The target was a lysozyme from Alphaproteobacteria, possibly a single domain of it: MSESACEDLLVADLPRYEQAVCRLISVPLSDPCFDALVSFTFNLGEGALQASTLRRLINAGRLDDCGSQFDRWVFAGARKLPGLVARRAAERAMWEMGLP

The starting binder was an antibody Fv, with VH and VL each numbered sequentially: VH: EVQLVESGGGLVQPGGSLRLSCAASGFTFSDYSMTWVRQAPGKGLEWVSVIDKDGSTKYADSVKGRFTISRHNSKNTLFLQMNSLRAEDTAVYYCARGFVFYSMDVWGQGTTVTVSS VL: DIQMTQSPSSLSASVGDRVTITCRASQSVDYIVNWYQQKPGKAPKLLIFAADELFTGAPSRFSGSGSGTDFTLTISSLQPEDFATYYCQQTYEYPPLTFGQGTKLEIK

Predicted starting complex, target first:
Amino acid sequence: MSESACEDLLVADLPRYEQAVCRLISVPLSDPCFDALVSFTFNLGEGALQASTLRRLINAGRLDDCGSQFDRWVFAGARKLPGLVARRAAERAMWEMGLP
Amino acid sequence: EVQLVESGGGLVQPGGSLRLSCAASGFTFSDYSMTWVRQAPGKGLEWVSVIDKDGSTKYADSVKGRFTISRHNSKNTLFLQMNSLRAEDTAVYYCARGFVFYSMDVWGQGTTVTVSS
Amino acid sequence: DIQMTQSPSSLSASVGDRVTITCRASQSVDYIVNWYQQKPGKAPKLLIFAADELFTGAPSRFSGSGSGTDFTLTISSLQPEDFATYYCQQTYEYPPLTFGQGTKLEIK
């Protein structure tokens, strides 16, 4: 899902997490960057994206500074989980692939 | 609006029981872990218990075996069954919604439990 | 169990001051520390999570830092509404989800 997908569709018609990314991000995103954030938001919840430094950097146009922010989000409750480490790394790779 | 409202507090004798309720609204209750935190008069915050999305539970040592946390997802309600109450259980009891890193992003206003002869 | 020790226990400061409150864990908790503000007669509010992430709606004058055992909450320019008690909380290892004992901030 991309900037054009958000513009071409009513926000209410998107799946829950795609709608959250469209609402919370105020800058254009490539398809890979959008998909990385949807994956992040699906896994962690829209409140996590809303409060994150990741969101603040994106909305400031600092897309190149965002990769390391994915790496912090690796806990389920109080435990660091290898599956989350791997998921964040894949999301970061997708984000970086979408950079100009 | 996201809201949590506790009820069920009151005065009870040592050895007695109370059941606290926390009514949730404005969010998908089943998506969140839920926590009880208490605060004795003039004292700091003390974690009591957590129930996760999958129903798993953990308790502070001071209440283990006496308190039972539970949730009824279709009623958007969190519960704390408190048995064998002691004077040191006297506190304001808050329910709180879990956020990332087991932080607590929404709190109720609390319900007061007083355990006294 | 991990103990969280806050200092100072209380302090007084003037509007406009830079205020620093510290929290020390008895063993490493990585960066998994949250900060709460509680005003008299009110429930706590989340200010900072994961050591340095400012929670949505918290004023930007609040910031957090630290990792391992030493953590800091900073108010860059104290406002009258910042009179409150502040709690740190580790959530790295549980049970319990341990709170510090609190720091009471009074405005001169």

All structures and binding effects described here were computed, and none were measured.

Step 1 was VL D52Q in CDR-L2, where the aspartate formed a salt bridge with target R72. When introduced into the starting binder, the substitution improved predicted binding, and the variant became the template for further substitutions. The glutamine packed against R72 instead, and VL E53 lost its salt bridge to target R56. With E53 still pairing with R72, a second acid may have been unnecessary, though the contacts did not explain the gain.

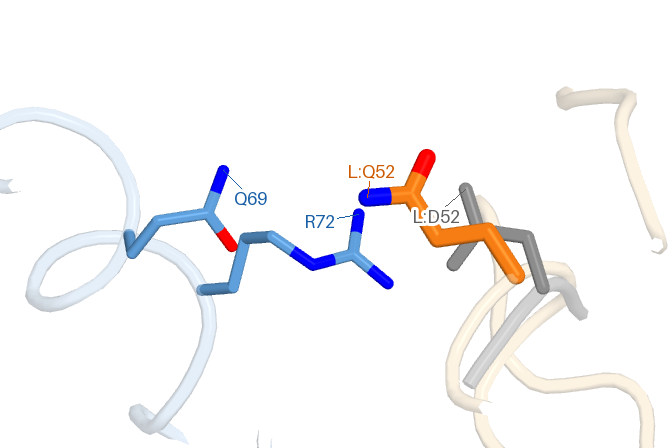
VL D52Q near target Q69 and R72, with the old side chain in gray, the new one in orange and target residues in blue. The close-ups each come from a single predicted structure, whose polar contacts are dashed; the text goes by what most predictions agree on, which may be fewer bonds.

Step 2 combined VL D30Y and Y31E in CDR-L1. D30 only grazed target F75, while Y31 hydrogen-bonded to the backbone of target R72 and packed against R72 and F75. For this pair, predicted binding worsened sharply, and the template was kept. No reliable bound structure emerged. Losing the Y31 ring was a plausible cause, but its effect could not be separated from that of the added bulk at position 30.

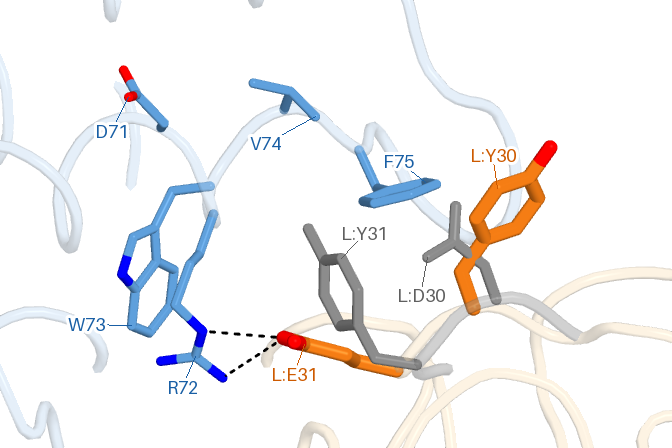
VL D30Y and Y31E beside target D71 through F75.

Step 3 was VH F101R in CDR-H3, replacing a ring that lay against target W73 and F75. The model suggested that this greatly hindered recognition of the target, so it was not kept. The variant could not be placed with confidence. A flexible, charged arginine was probably a poor substitute for a flat, nonpolar ring between aromatic residues.

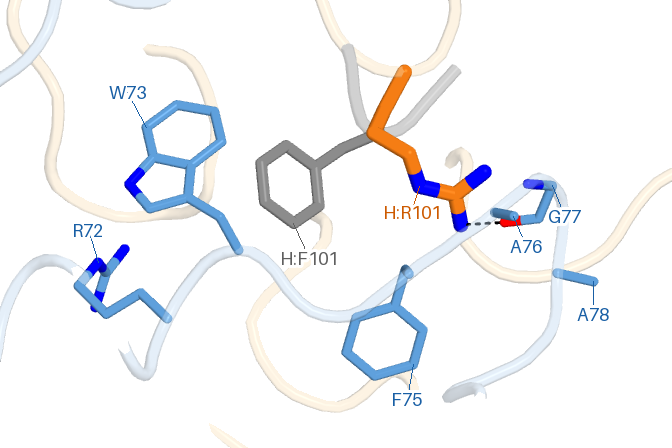
VH F101R with target R72, W73 and F75 through A78.

Step 4 altered the binder by VH F99H and VL Y31D. F99, in CDR-H3, rested on target G47 and A48, and Y31 contacted target R72 and F75. The predicted grip was loosened considerably, and the template stayed. The binding mode was uncertain. Both replacements were smaller and more polar than the originals, so either could have given up useful packing.

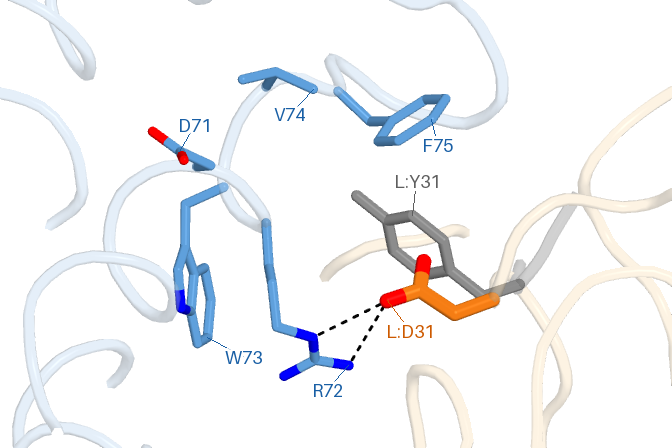
VL Y31D beside target D71 through F75.

Step 5 paired VL L54I in CDR-L2 with VL Y94L in CDR-L3. L54 just brushed target A51, and Y94 packed against target A78. Together the substitutions seemed to enhance predicted affinity, and both entered the template. I54 lightly touched A51 and target R56, L94 only skimmed A78, and VL E53 gained packing against target W73. The branched isoleucine may have settled CDR-L2 more favorably, but neither substitution was tested alone.

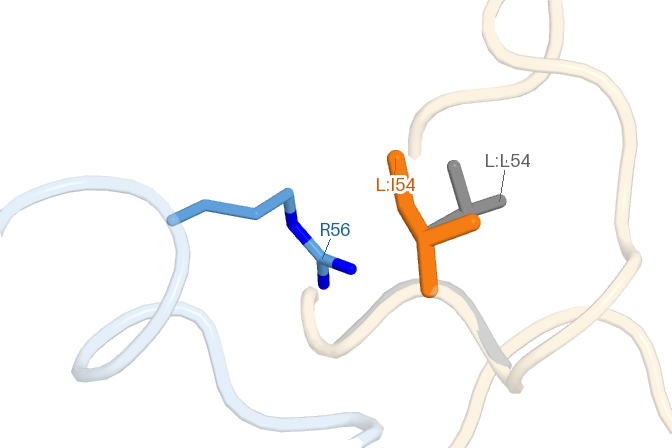
VL L54I and target R56.

Step 6 was VL T56L, at a CDR-L2 position that packed against target Q50. Predicted binding deteriorated greatly, and threonine was retained. The leucine still packed against Q50, so the contacts did not account for the loss. A small side chain with a hydroxyl may have suited this polar neighbor better than a larger hydrocarbon.

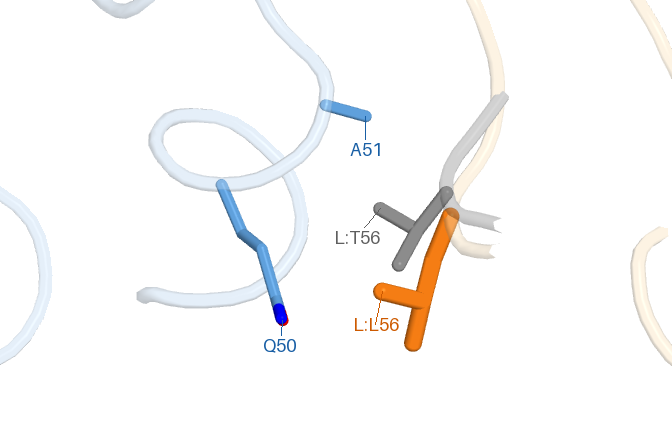
VL T56L with target Q50 and A51.

Step 7 was VH F101P, at the phenylalanine lying against target W73 and F75. When introduced into the template, it severely impaired predicted binding and was dropped. No dependable model of the complex resulted. Like arginine, proline removed the aromatic ring, which was the likeliest shared cause, and it may also have constrained the CDR-H3 backbone.

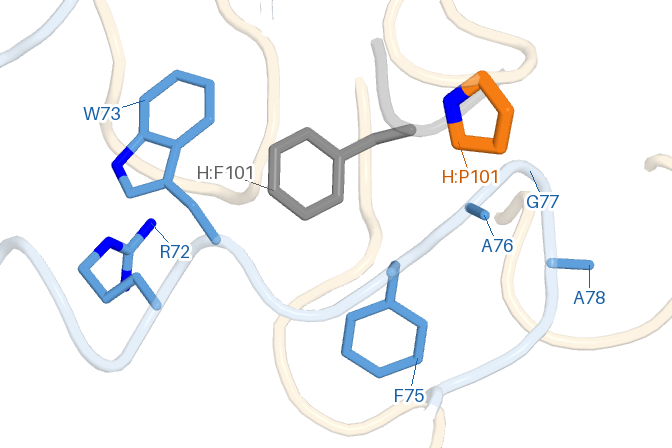
VH F101P laid onto the template's pose, with target R72, W73 and F75 through A78.

Step 8 combined VL Y31Q and A50D. Y31 packed against target R72 and hydrogen-bonded to its backbone, while A50, in CDR-L2, bonded to R72 through its own backbone. The computed consequence was much worse binding, and neither was kept. The variant had no trustworthy placement. An acid near R72 might look attractive, but aspartate may have crowded a closely fitting backbone. Loss of the Y31 ring was also a candidate, although Y31 was never changed alone.

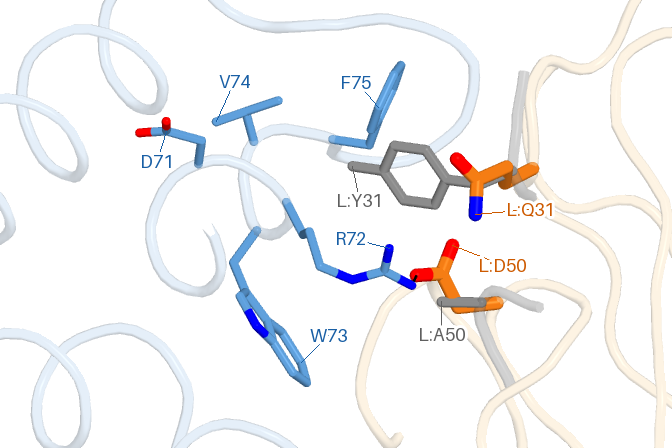
VL Y31Q and A50D beside target D71 through F75.

Step 9 was VL E53P with T56V. E53 hydrogen-bonded to target T53, including its backbone, formed a salt bridge with target R72 and packed against target W73; T56 lay against target Q50. The model suggested that the pair strongly hindered recognition, and the template stood. The bound arrangement was unresolved. Proline could supply neither the charge nor the side-chain hydrogen bonds of glutamate, but valine's lack of a hydroxyl may also have contributed.

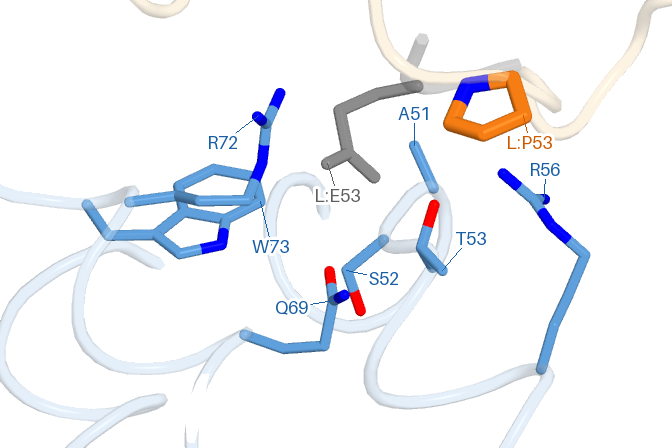
VL E53P laid onto the template's pose, with target A51, S52, T53, R56, Q69, R72 and W73.

Step 10 altered the binder by VH F99Y, adding a hydroxyl to the ring resting on target G47 and A48. The predicted grip stayed about as it was, and the template kept phenylalanine. Y99 hydrogen-bonded to the backbone of A48, and VL Q52 gained hydrogen bonds to target T53, R56 and Q69, while VH V100 lost its packing against target W73. The new polar contacts may have merely offset lost packing.

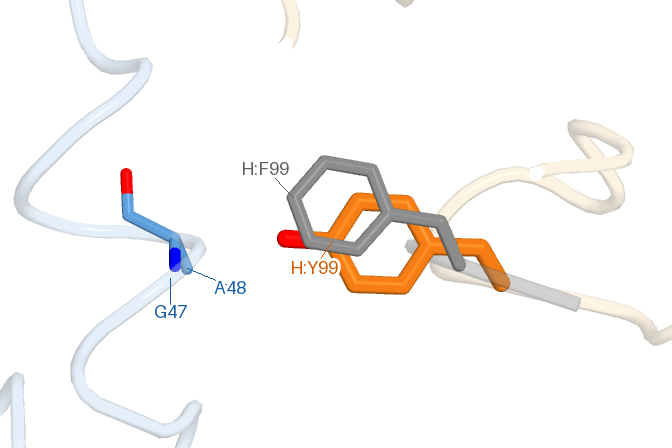
VH F99Y with target G47 and A48.

Step 11 combined VH Y102E in CDR-H3 with VL F49Y in the framework. Y102 covered target G77 and A78, and F49 packed against target A51 and W73. The pair seemed to diminish predicted affinity greatly and was discarded. Y49 kept the same partners, whereas E102 touched G77 but no longer A78. Glutamate probably suited this small, uncharged patch poorly, though a cost from the new hydroxyl on VL Y49 could not be excluded.

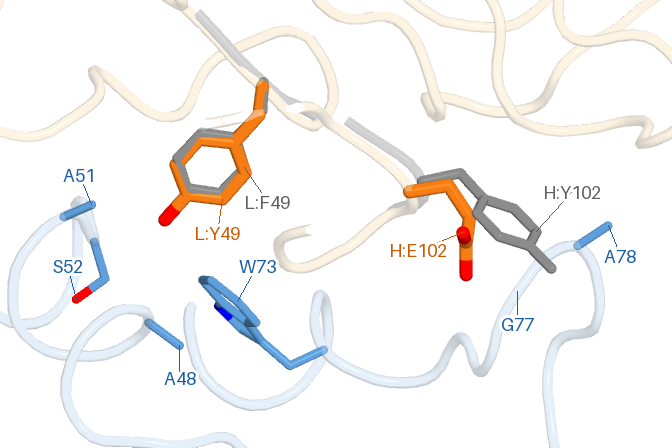
VL F49Y and VH Y102E with target A48, A51, S52, W73, G77 and A78.

Step 12 was VL Y92W in CDR-L3, where the tyrosine packed against target F75. Predicted binding deteriorated, though less drastically than in the preceding step, and tyrosine stayed. Tryptophan still packed against F75, leaving no obvious lost contact to blame. Its larger ring system may have fitted less well among the other binder residues around F75.

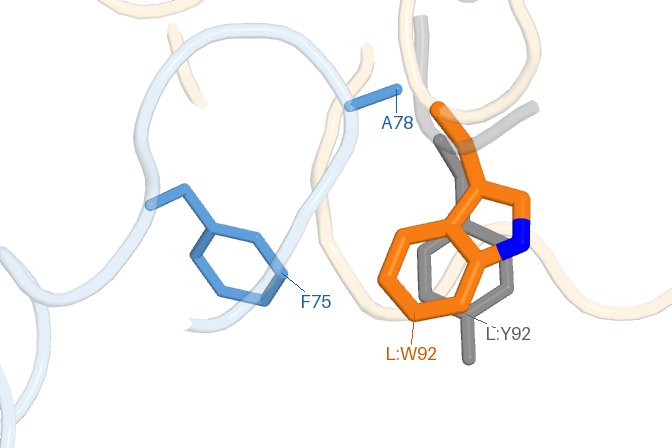
VL Y92W with target F75 and A78.

Step 13 was VL F49W, enlarging the framework ring that met target A51 and W73. When introduced into the template, it greatly impaired predicted binding and was not adopted. No convincing complex was obtained. The space beside A51 and W73 probably accommodated a phenyl ring but not the wider indole.

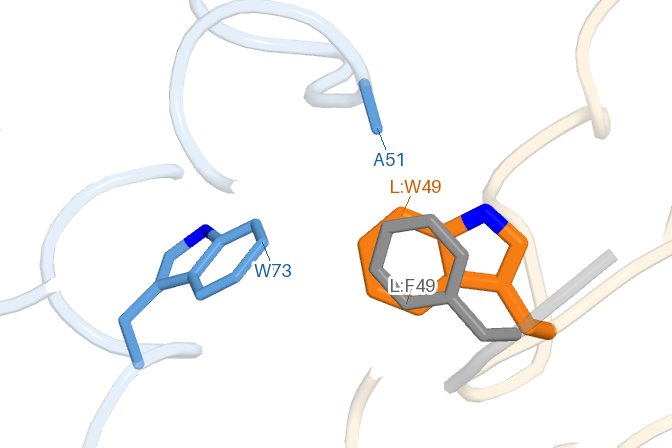
VL F49W with target A51 and W73.

Step 14 paired VL F49V with Q52R. F49 lay against target A51 and W73, and Q52 against target R72. For these substitutions, modelled binding worsened heavily, and the template was unchanged. V49 made no consistent contact with the target, and R52 still packed against R72 but brought a like charge close to it. Lost packing and electrostatic repulsion were both plausible, and their shares were unknown.

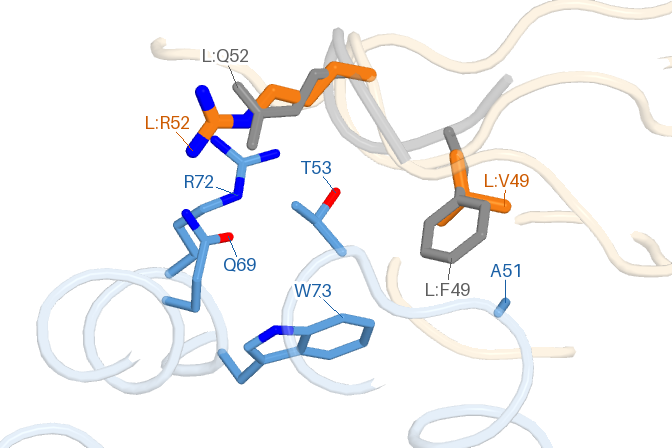
VL Q52R and F49V with target A51, T53, Q69, R72 and W73.

Step 15 combined VH F101I with VL T56N, at residues that packed against target W73 and F75 and against target Q50, respectively. The model suggested that recognition was greatly hindered, so neither was kept. I101 only grazed target F75 and G77, while N56 still met Q50. VH Y102 lost target A78, although VH V100 gained packing on target A48 and VL Y31 on F75. The result fitted a need for a ring at VH 101 rather than hydrophobicity alone, but VL T56 had also proved sensitive.

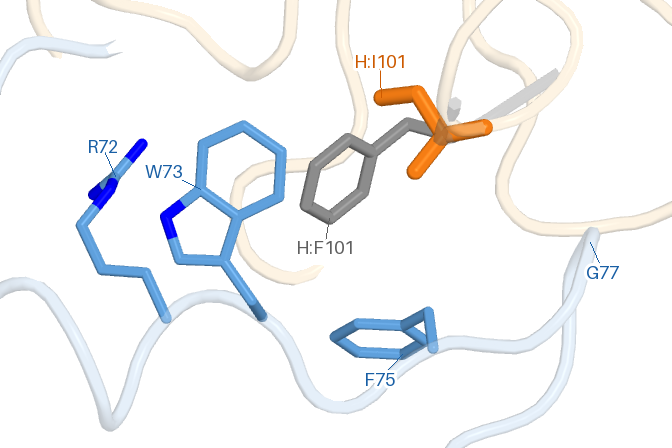
VH F101I with target R72, W73, F75 and G77.

Step 16 altered the binder by VH K58N, at a CDR-H2 position with no lasting target contact. The predicted grip was tightened, and the substitution joined the template. The asparagine made no consistent contact either, so the interface offered no explanation. An indirect effect on loop shape or overall charge was possible.

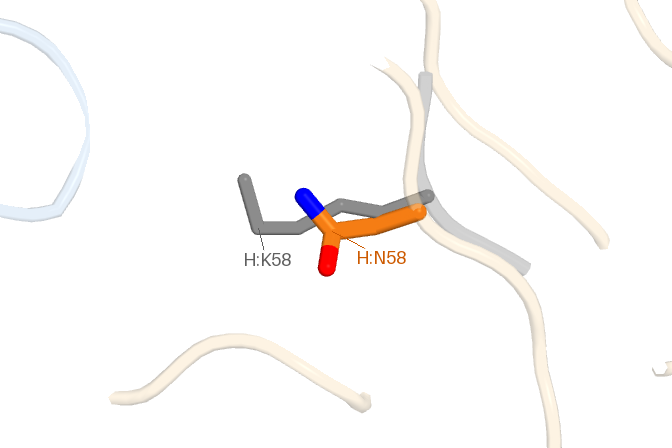
VH K58N, with no target residue close enough to be drawn.

Step 17 was VL I54L, restoring the original leucine, together with VL F55V. I54 by then packed against target R56, and F55 lightly touched target A51. The pair seemed to diminish predicted affinity greatly, and the template was retained. L54 only brushed A51, and V55 had no stable target contact. New contacts from VL D30, Q52 and E53 to target F75, T53 and S52, respectively, did not compensate. Losing the R56 packing may have mattered, as may removing a ring that supported CDR-L2.

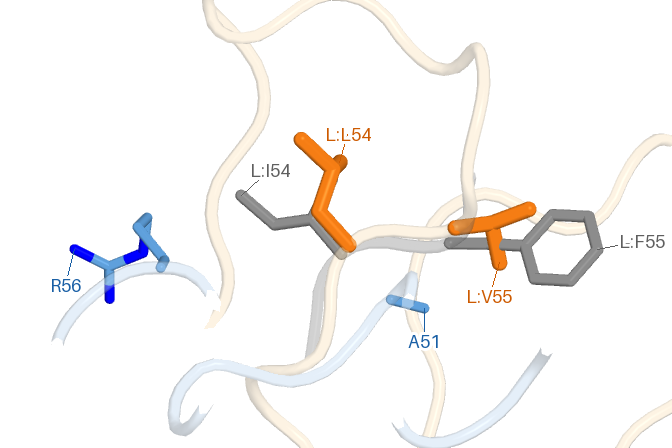
VL I54L and F55V with target A51 and R56.

The best design overall was the template from step 16, carrying VL D52Q, L54I and Y94L and VH K58N. It had a confidently modelled interface and was predicted to bind far better than the starting Fv.

Its sequence was: VH: EVQLVESGGGLVQPGGSLRLSCAASGFTFSDYSMTWVRQAPGKGLEWVSVIDKDGSTNYADSVKGRFTISRHNSKNTLFLQMNSLRAEDTAVYYCARGFVFYSMDVWGQGTTVTVSS VL: DIQMTQSPSSLSASVGDRVTITCRASQSVDYIVNWYQQKPGKAPKLLIFAAQEIFTGAPSRFSGSGSGTDFTLTISSLQPEDFATYYCQQTYELPPLTFGQGTKLEIK

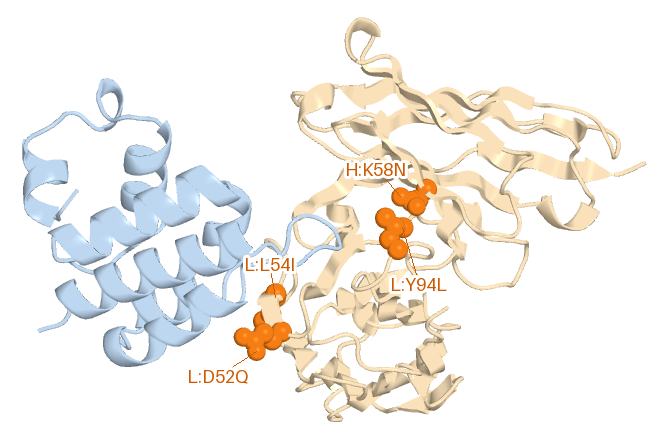
The final complex, with the target in pale blue, the binder in pale orange and side chains differing from the start as orange spheres.

The predictions favored aromatic side chains of the original size around target W73 and F75. Phenylalanine at VH 101 and VL 49 and tyrosine at VL 92 each outperformed single replacements, with VH V100 and VL I32 completing the packing. Target G47 and A48 accepted phenylalanine or tyrosine at VH 99. Tyrosine also appeared preferable at VH 102, over target G77 and A78, and at VL 31, against target R72, though that evidence came from paired substitutions.

Around target R72, the favored arrangement was a small VL A50 bonding through its backbone, a neutral VL Q52 that also reached target Q69, and an acidic VL E53 that supplied the salt bridge and bonded to target T53. VL I54 against target R56 and a small, polar VL T56 against target Q50 completed the site. VL L94 and VH N58 belonged to the best design without any clear interface role.

The predictions argued against removing the central rings, enlarging VL 49 or 92 to tryptophan, and putting leucine at VL 56. More tentatively, they disfavored proline in contacting loops, acids in place of packing tyrosines and a positive charge beside target R72. Extra hydrogen bonds alone did not ensure better predicted binding.